The binder covers a broad surface of a short-chain dehydrogenase from flowering plants (Mesangiospermae), spanning several strands, the helices beside them and a stretch near the C-terminus. Every structure and outcome here comes from prediction, and none has been measured.

Target: MRGHNSMENQGKKVLLTSNGDEISINIAYHLAQRGCRLVLMGNEGQLRSAADKIKGSLSGVVSVEVVGLDMEEESEAVFDDAVEKARRVLGNLDAFVNCYSYEGELTD

Starting minibinder: GRVRRTFALVDVETDRPAPHLVDDALADLAFIIPPGSDVDPDDVQPRSRLRFDLGGRTYRLAPVARPVR

Folding the sequences together gives this model.
């Protein structure tokens, strides 16, 4: 007999953009813990490391996928490829959580 | 010039950017998810051709480059 446990966010599809910082990863952790299906978008190496930590810290089935997208590489084709990968995982969205913020020089 | 780079979803019908969008079903997570900042439409760069549906509306993902003065 299944206990009275309800994951109110189970199956919700979230696109979360991140620099791999502790705050955004903690948000991702809590969303995954609530049963959300996540795509983390940003620096692939940092986010893949974070996704591994989230999966290792949570028991049960956890859906955390990473799509690399480097804002400094601003190629339209690379950007569309990343969005296509995210769409294949999520389809529609239930939330867009924008935690990506990078300050740099505009070089012309 | 220095810029701050981020993302937004752009509503394809109104052409208005939105930095965060959370379906009502996730409202109980508001204390975890930080509030978004307003996005100046003039700071929106070329957006992807591909679309997401969220909350009955259709959006495109776009980069944003806001000047830092």
């Amino acid at each position: 007999m299944r206990g009275h446990n309800s994951m109110e966010n189970q199956g919700k599809k979230v696109l979360l953009t991140s620099n791999g910082d502790e705050i955004s990863i903690n948000i991702a952790y809590h969303l995954a813990q609530r049963g959300c299906r996540l795509v983390l978008m940003g620096n692939e190496g940092q986010l893949r490391s974070a996704a591994d930590k989230i999966k290792g810290s949570l028991s049960g089935v956890v859906s955390v996928e990473v799509v690399g997208l480097d804002m400094e590489e601003e190629s339209e084709a690379v950007f569309d490829d990343a969005v296509e990968k995210a769409r294949r995982v999520l389809g529609n969205l239930d939330a867009f959580v924008n935690c990506y913020s990078y300050e740099g020089e505009l070089t012309d | 010039g220095r810029v701050r780079r981020t993302f937004a979803l752009v509503d394809v019908e109104t052409d208005r950017p939105a930095p965060h969008l959370v379906d009502d079903a996730l409202a109980d997570l508001a204390f975890i998810i930080p509030p978004g900042s307003d996005v100046d439409p003039d700071d929106v760069q070329p957006r992807s051709r591909l679309r997401f549906d969220l909350g009955g509306r259709t959006y495109r993902l776009a980069p944003v480059a806001r000047p830092v003065r």

Each substitution is made in the binder and compared with the reference, the best design so far.

## Step 1: P34A

Problem: Binder P34, in a loop, rests on target I27. Can alanine stand in?

Solution: The change is predicted to be strongly deleterious. A34 finds no steady partner, and binder L26 loses target K12 and D94. Proline probably both supplies packing and shapes the loop.

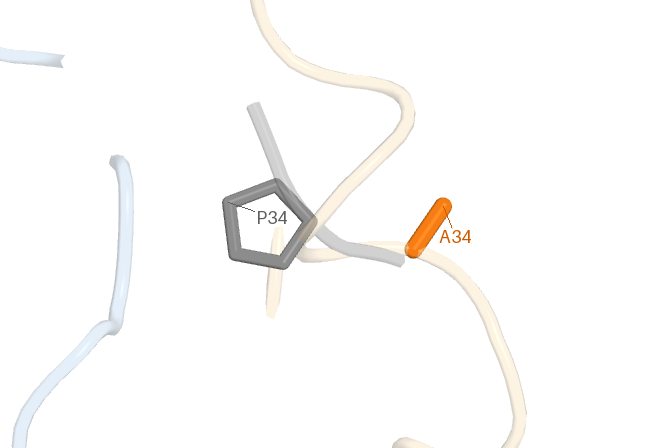
P34A, with the old binder laid onto the new pose and no target residue near enough to draw; close-ups show old side chains gray, new ones orange and target residues blue. Here and below, any dashes link polar atoms that lie close in one sampled model; a bond that most other predictions lack is treated as absent in the text.

## Step 2: V22W

Problem: Binder V22, in a strand, only grazes target D94 and A95. What does tryptophan do here?

Solution: It is predicted to be neutral. W22 packs on A95, but binder L29 and I32 lose contacts with target R34 and I27, so gains and losses may cancel.

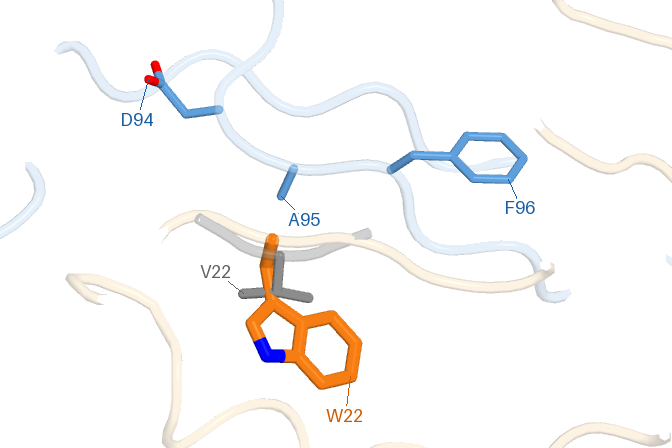
V22W beside target D94, A95 and F96.

## Step 3: L29F

Problem: Binder L29, in a helix, lies against target N9, L31 and R34. How does an aromatic ring compare?

Solution: Phenylalanine is computed to be unfavorable. It keeps L31 and R34 and trades N9 for H30. It remains packed, so a poorer match of shape is a possible cause.

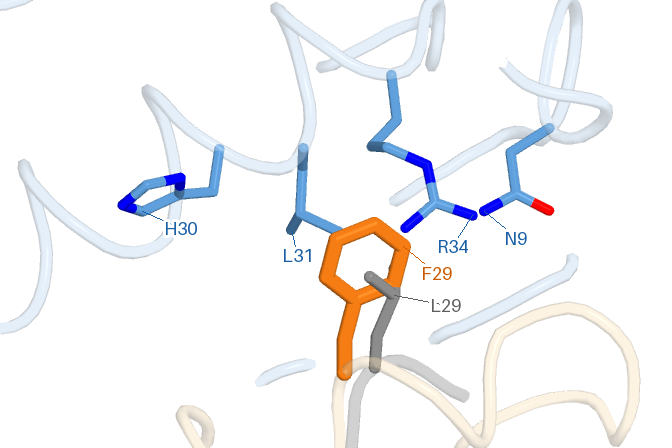
L29F among target N9, H30, L31 and R34.

## Step 4: P34I

Problem: Binder P34 packs on target I27. What about a larger hydrophobic residue?

Solution: Isoleucine is expected to reduce affinity sharply. It leaves I27 and only brushes target N98, while binder L26 again loses K12 and D94. With alanine, this suggests that proline's backbone constraint matters more than hydrophobicity.

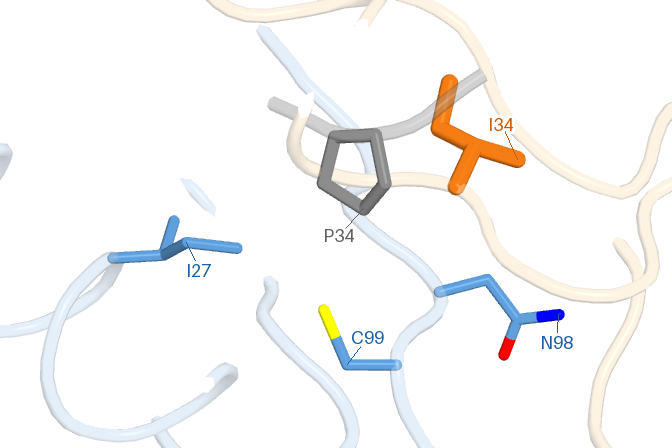
P34I with target I27, N98 and C99.

## Step 5: F31L

Problem: Binder F31, in the helix, makes glancing contact with target R34. Does its ring matter?

Solution: Leucine is predicted to be neutral. It has no steady target contact, and the ring apparently contributed little.

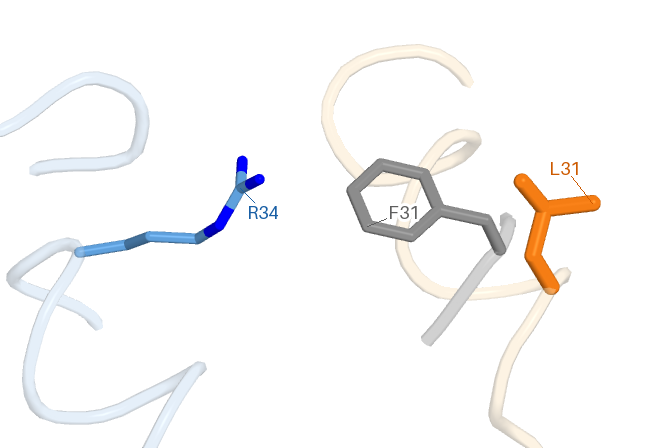
F31L near target R34.

## Step 6: S48A

Problem: Binder S48, in a loop, sits against target F79 and V83. What follows from removing its hydroxyl?

Solution: The substitution is computed to be unfavorable. A48 keeps F79 but loses V83, so serine may fill this spot better despite its hydrophobic neighbors.

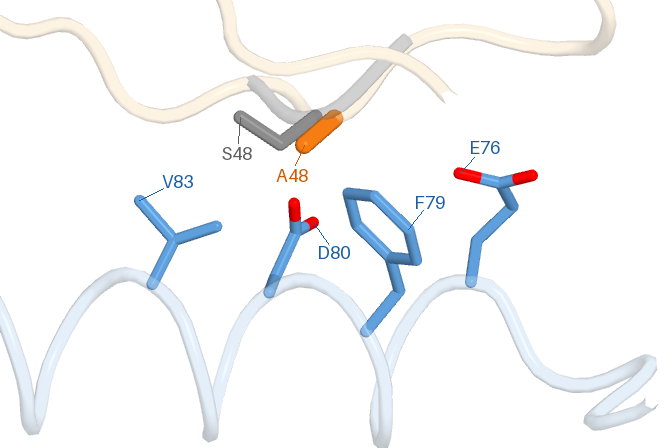
S48A with target E76, F79, D80 and V83.

## Step 7: V3A

Problem: Binder V3, in the first strand, pairs its backbone with target G104 and packs on L106. Is a methyl side chain enough?

Solution: Alanine is predicted to be severely deleterious, and the complex no longer has a reliable modelled arrangement. Valine likely secures this pairing by covering L106 and favoring an extended backbone.

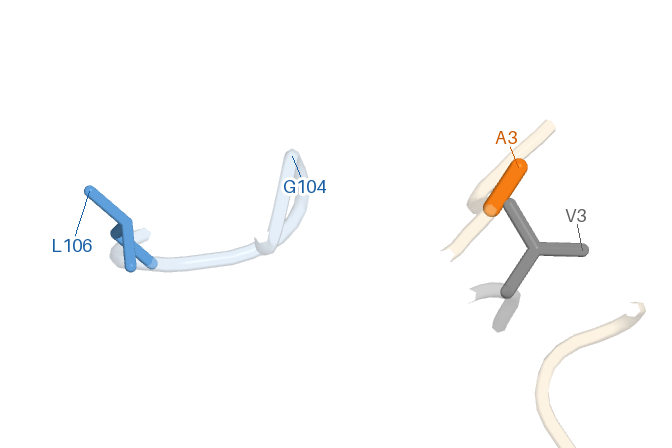
V3A beside target G104 and L106.

## Step 8: L21V

Problem: Binder L21, in a strand, forms a backbone hydrogen bond with target F96. Can the side chain make a difference?

Solution: Valine is expected to enhance affinity, and L21V enters the reference. The F96 bond stays, binder P19 gains a backbone bond to target N98, and binder V22 packs on A95. Binder T6 trades its bonds to target N98 and Y100 for packing on S101. Valine branches at its beta carbon, which favors strands and may steady the pairing.

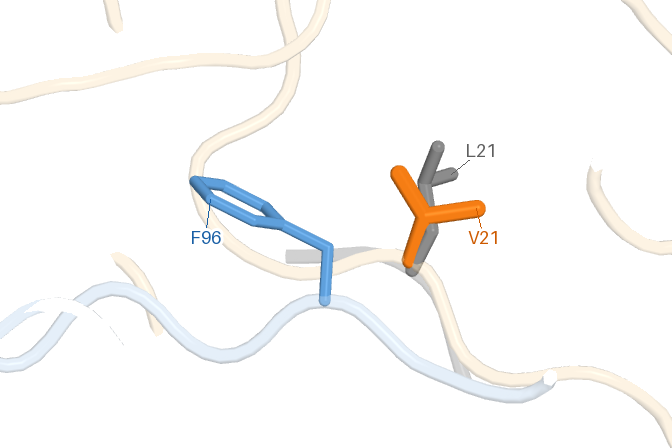
L21V next to target F96.

## Step 9: R5D

Problem: Binder R5 packs on target M71 and pairs its backbone with Y102. What happens when its charge is reversed?

Solution: Aspartate is computed to be highly unfavorable, leaving no trustworthy placement for the binder. It is probably too short to cover M71, and it brings negative charge to a strand that runs alongside acidic target E103 and E105.

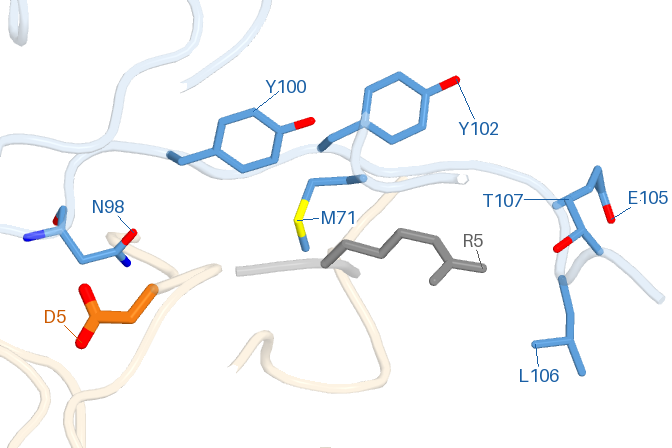
R5D, laid onto the earlier design's pose, with target M71, N98, Y100, Y102, E105, L106 and T107.

## Step 10: V21A

Problem: Binder V21 holds the backbone bond to target F96. How does a still smaller residue fare?

Solution: Alanine is predicted to be deleterious. The F96 bond survives, but the one between binder P19 and target N98 goes. Valine's lead over both leucine and alanine points to strand preference more than size.

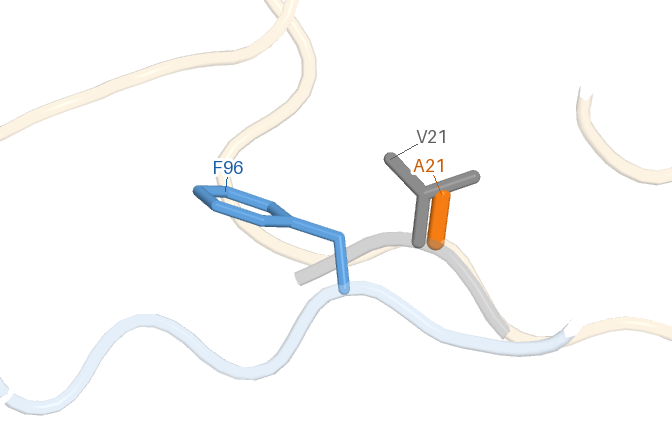
V21A next to target F96.

## Step 11: I32L

Problem: Binder I32, in the helix, packs on target H30 and L31. Does its isomer behave differently?

Solution: Leucine is computed to be favorable, and I32L joins L21V in the reference. It touches the same two residues, while binder L29 adds packing on target N9. Leucine's greater preference for helices may seat this segment better.

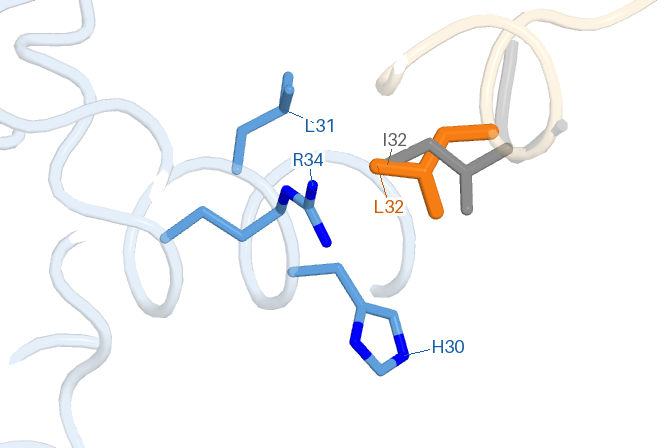
I32L with target H30, L31 and R34.

## Step 12: H20F

Problem: Binder H20, in a strand, packs on target V97 and N98 and hydrogen-bonds to the N98 backbone. Can a nonpolar ring serve?

Solution: Phenylalanine is expected to reduce affinity. F20 retains only V97. Its ring lacks histidine's nitrogens, so the lost hydrogen bond is a likely cause.

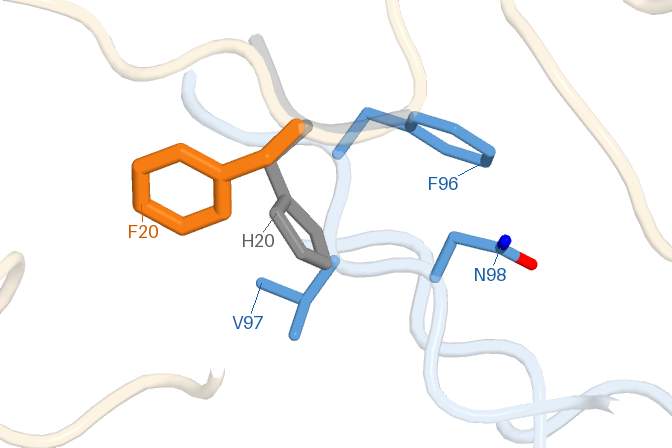
H20F with target F96, V97 and N98.

## Step 13: V3S

Problem: Binder V3 pairs with target G104 and covers L106. What does a small polar residue do?

Solution: A large drop in affinity is expected. S3 scarcely reaches G104, losing both the backbone bond and L106, and binder R4 loses its salt bridge to target E103. Like alanine, serine probably lacks the branched hydrophobic bulk needed here.

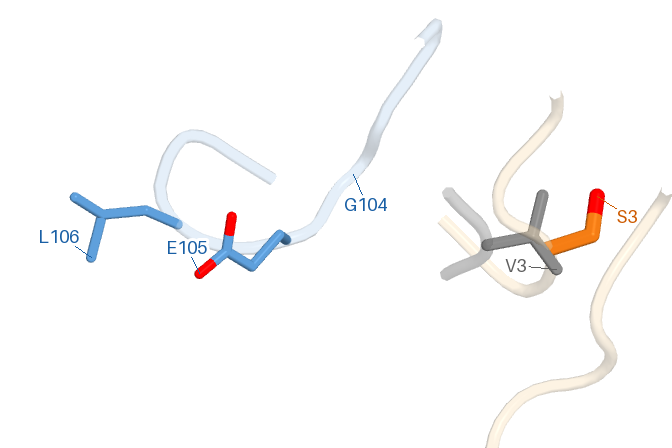
V3S with target G104, E105 and L106.

## Step 14: A25D

Problem: Binder A25, in a loop, has no steady target contact. What does adding a negative charge bring?

Solution: Aspartate is predicted to be deleterious. D25 approaches target K12 without forming a salt bridge, and binder R49 loses its bridge to target D80. The local contacts do not clearly explain the outcome.

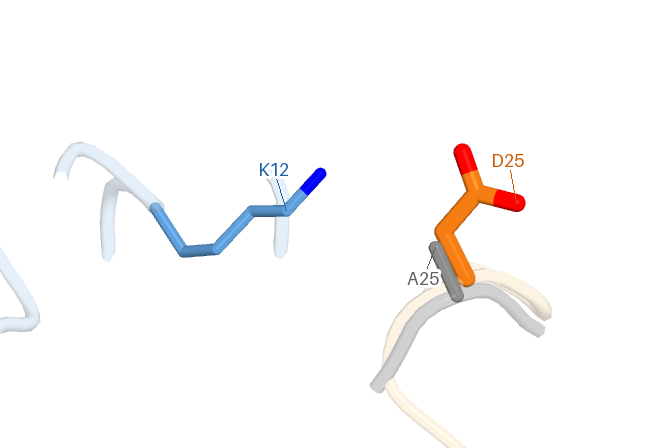
A25D near target K12.

## Step 15: P63R

Problem: Binder P63, in a strand, rests on target F79. How does a long, charged residue compare?

Solution: Arginine is predicted to be beneficial, so the reference now carries P63R too. R63 packs on target M71 and F79 and hydrogen-bonds to the E73 backbone, while binder P46 picks up target E76. Arginine plausibly suits this site because its stem covers hydrophobic residues while its tip reaches an acidic loop.

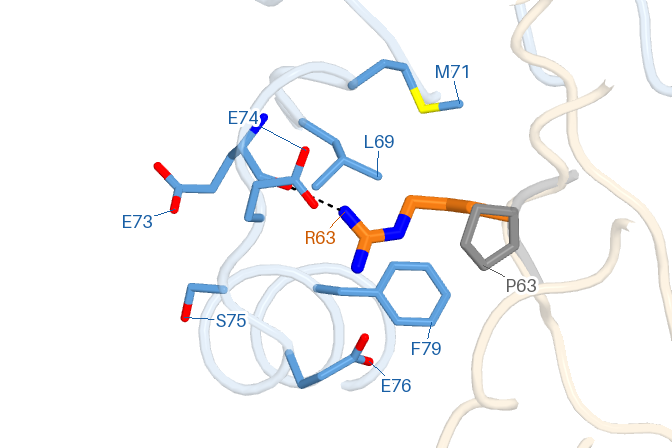
P63R with target L69, M71, E73, E74, S75, E76 and F79.

## Step 16: L29R

Problem: Binder L29 now packs on target L31 and R34. What does arginine do in this setting?

Solution: It is computed to be strongly unfavorable. R29 loses the packing and puts positive charge beside target R34. Repulsion probably compounds a poor fit, which would explain a heavier penalty than for phenylalanine.

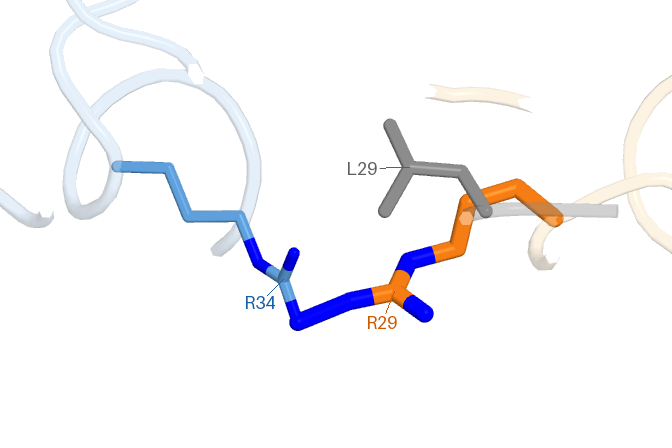
L29R near target R34, with the old binder laid onto the new pose.

## Step 17: A18Q

Problem: Binder A18, in a strand, lightly touches target F96. Does a longer polar side chain change anything?

Solution: Glutamine is predicted to be neutral. Its contact with F96 is just as faint, suggesting a peripheral position.

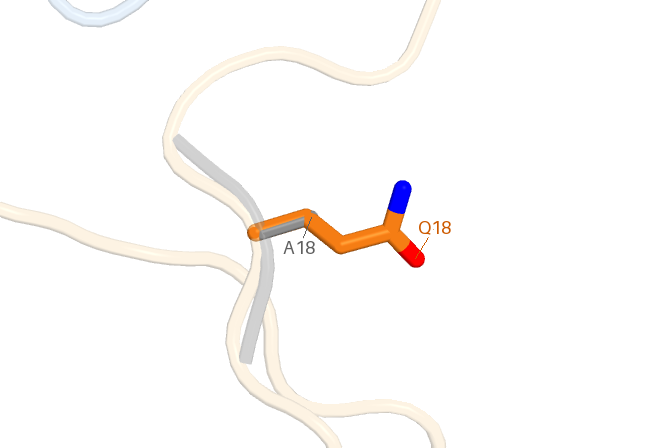
A18Q, with no target residue close enough to draw.

## Step 18: D28V

Problem: Binder D28, in the helix, forms a salt bridge with target R34 but lies near the like-charged E8. What is the net effect of removing its charge?

Solution: Valine is expected to reduce affinity. V28 makes no steady target contact, so the bridge probably outweighs the repulsion, though valine's low helix preference may contribute.

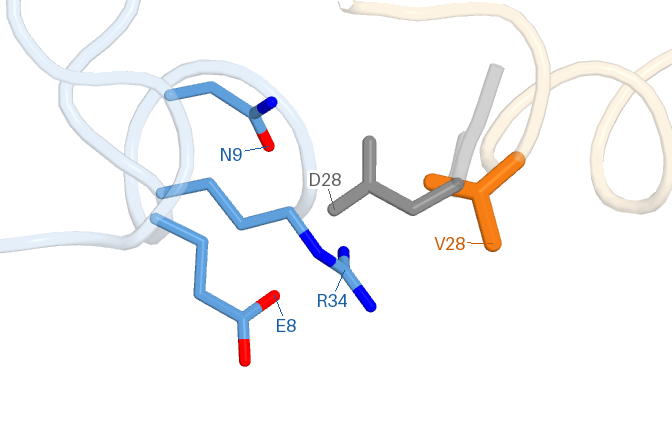
D28V with target E8, N9 and R34.

## Step 19: F31Y

Problem: Binder F31 just grazes target R34. What does an added hydroxyl do?

Solution: Tyrosine is predicted to be neutral, although Y31 hydrogen-bonds to R34. Water may compete for such a bond, leaving little net gain.

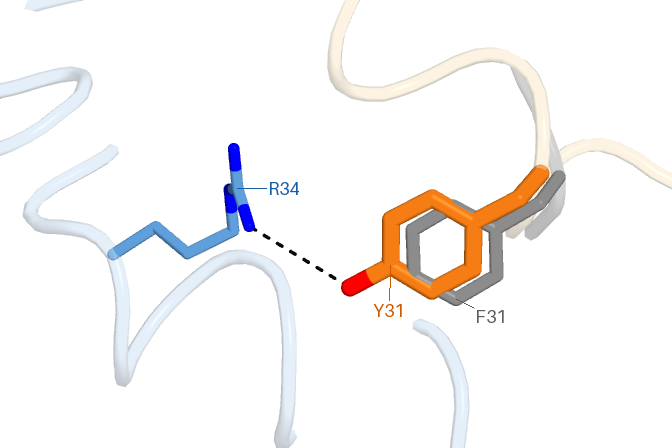
F31Y beside target R34.

## What the target asks for

The best design carries L21V+I32L+P63R. It is computed to be far more favorable than the start, with a confidently predicted interface.

Final binder: GRVRRTFALVDVETDRPAPHVVDDALADLAFLIPPGSDVDPDDVQPRSRLRFDLGGRTYRLARVARPVR

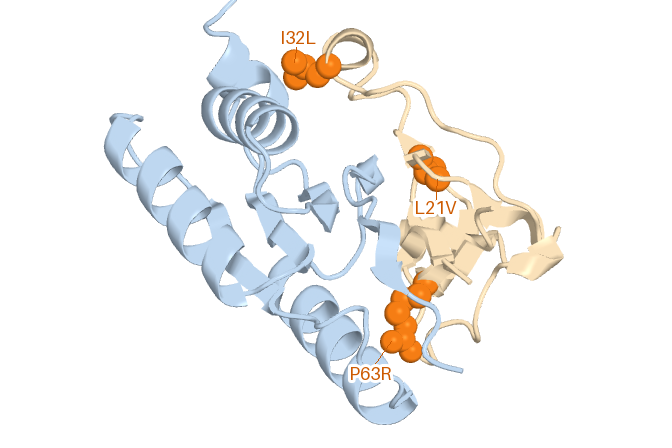
The whole final complex, with the target pale blue, the binder pale orange and side chains that differ from the start as orange spheres.

The predictions favor a binder that pairs its backbone with two target stretches, Y102 to L106 and L93 to N98. Along the first, they favor valine at binder position 3, covering target L106, and arginine at 5, against target M71. Along the second, they favor a hydrogen-bonding histidine at 20 and a strand-forming valine at 21.

Against the target helix bearing H30, L31 and R34, the preferred binder residues are leucines at 29 and 32 and aspartate at 28, followed by proline at 34, on target I27. Around target F79, they are serine at 48 and arginine at 63. Binder F7, F52 and L61 add hydrophobic packing, though no step tests them.

Binder positions 18, 22 and 31 tolerate the substitutions tried, without predicted gain. The predictions argue against shrinking V3, replacing P34, placing aspartate at 5 or 25, and putting an aromatic ring or a positive charge at 29, beside target R34.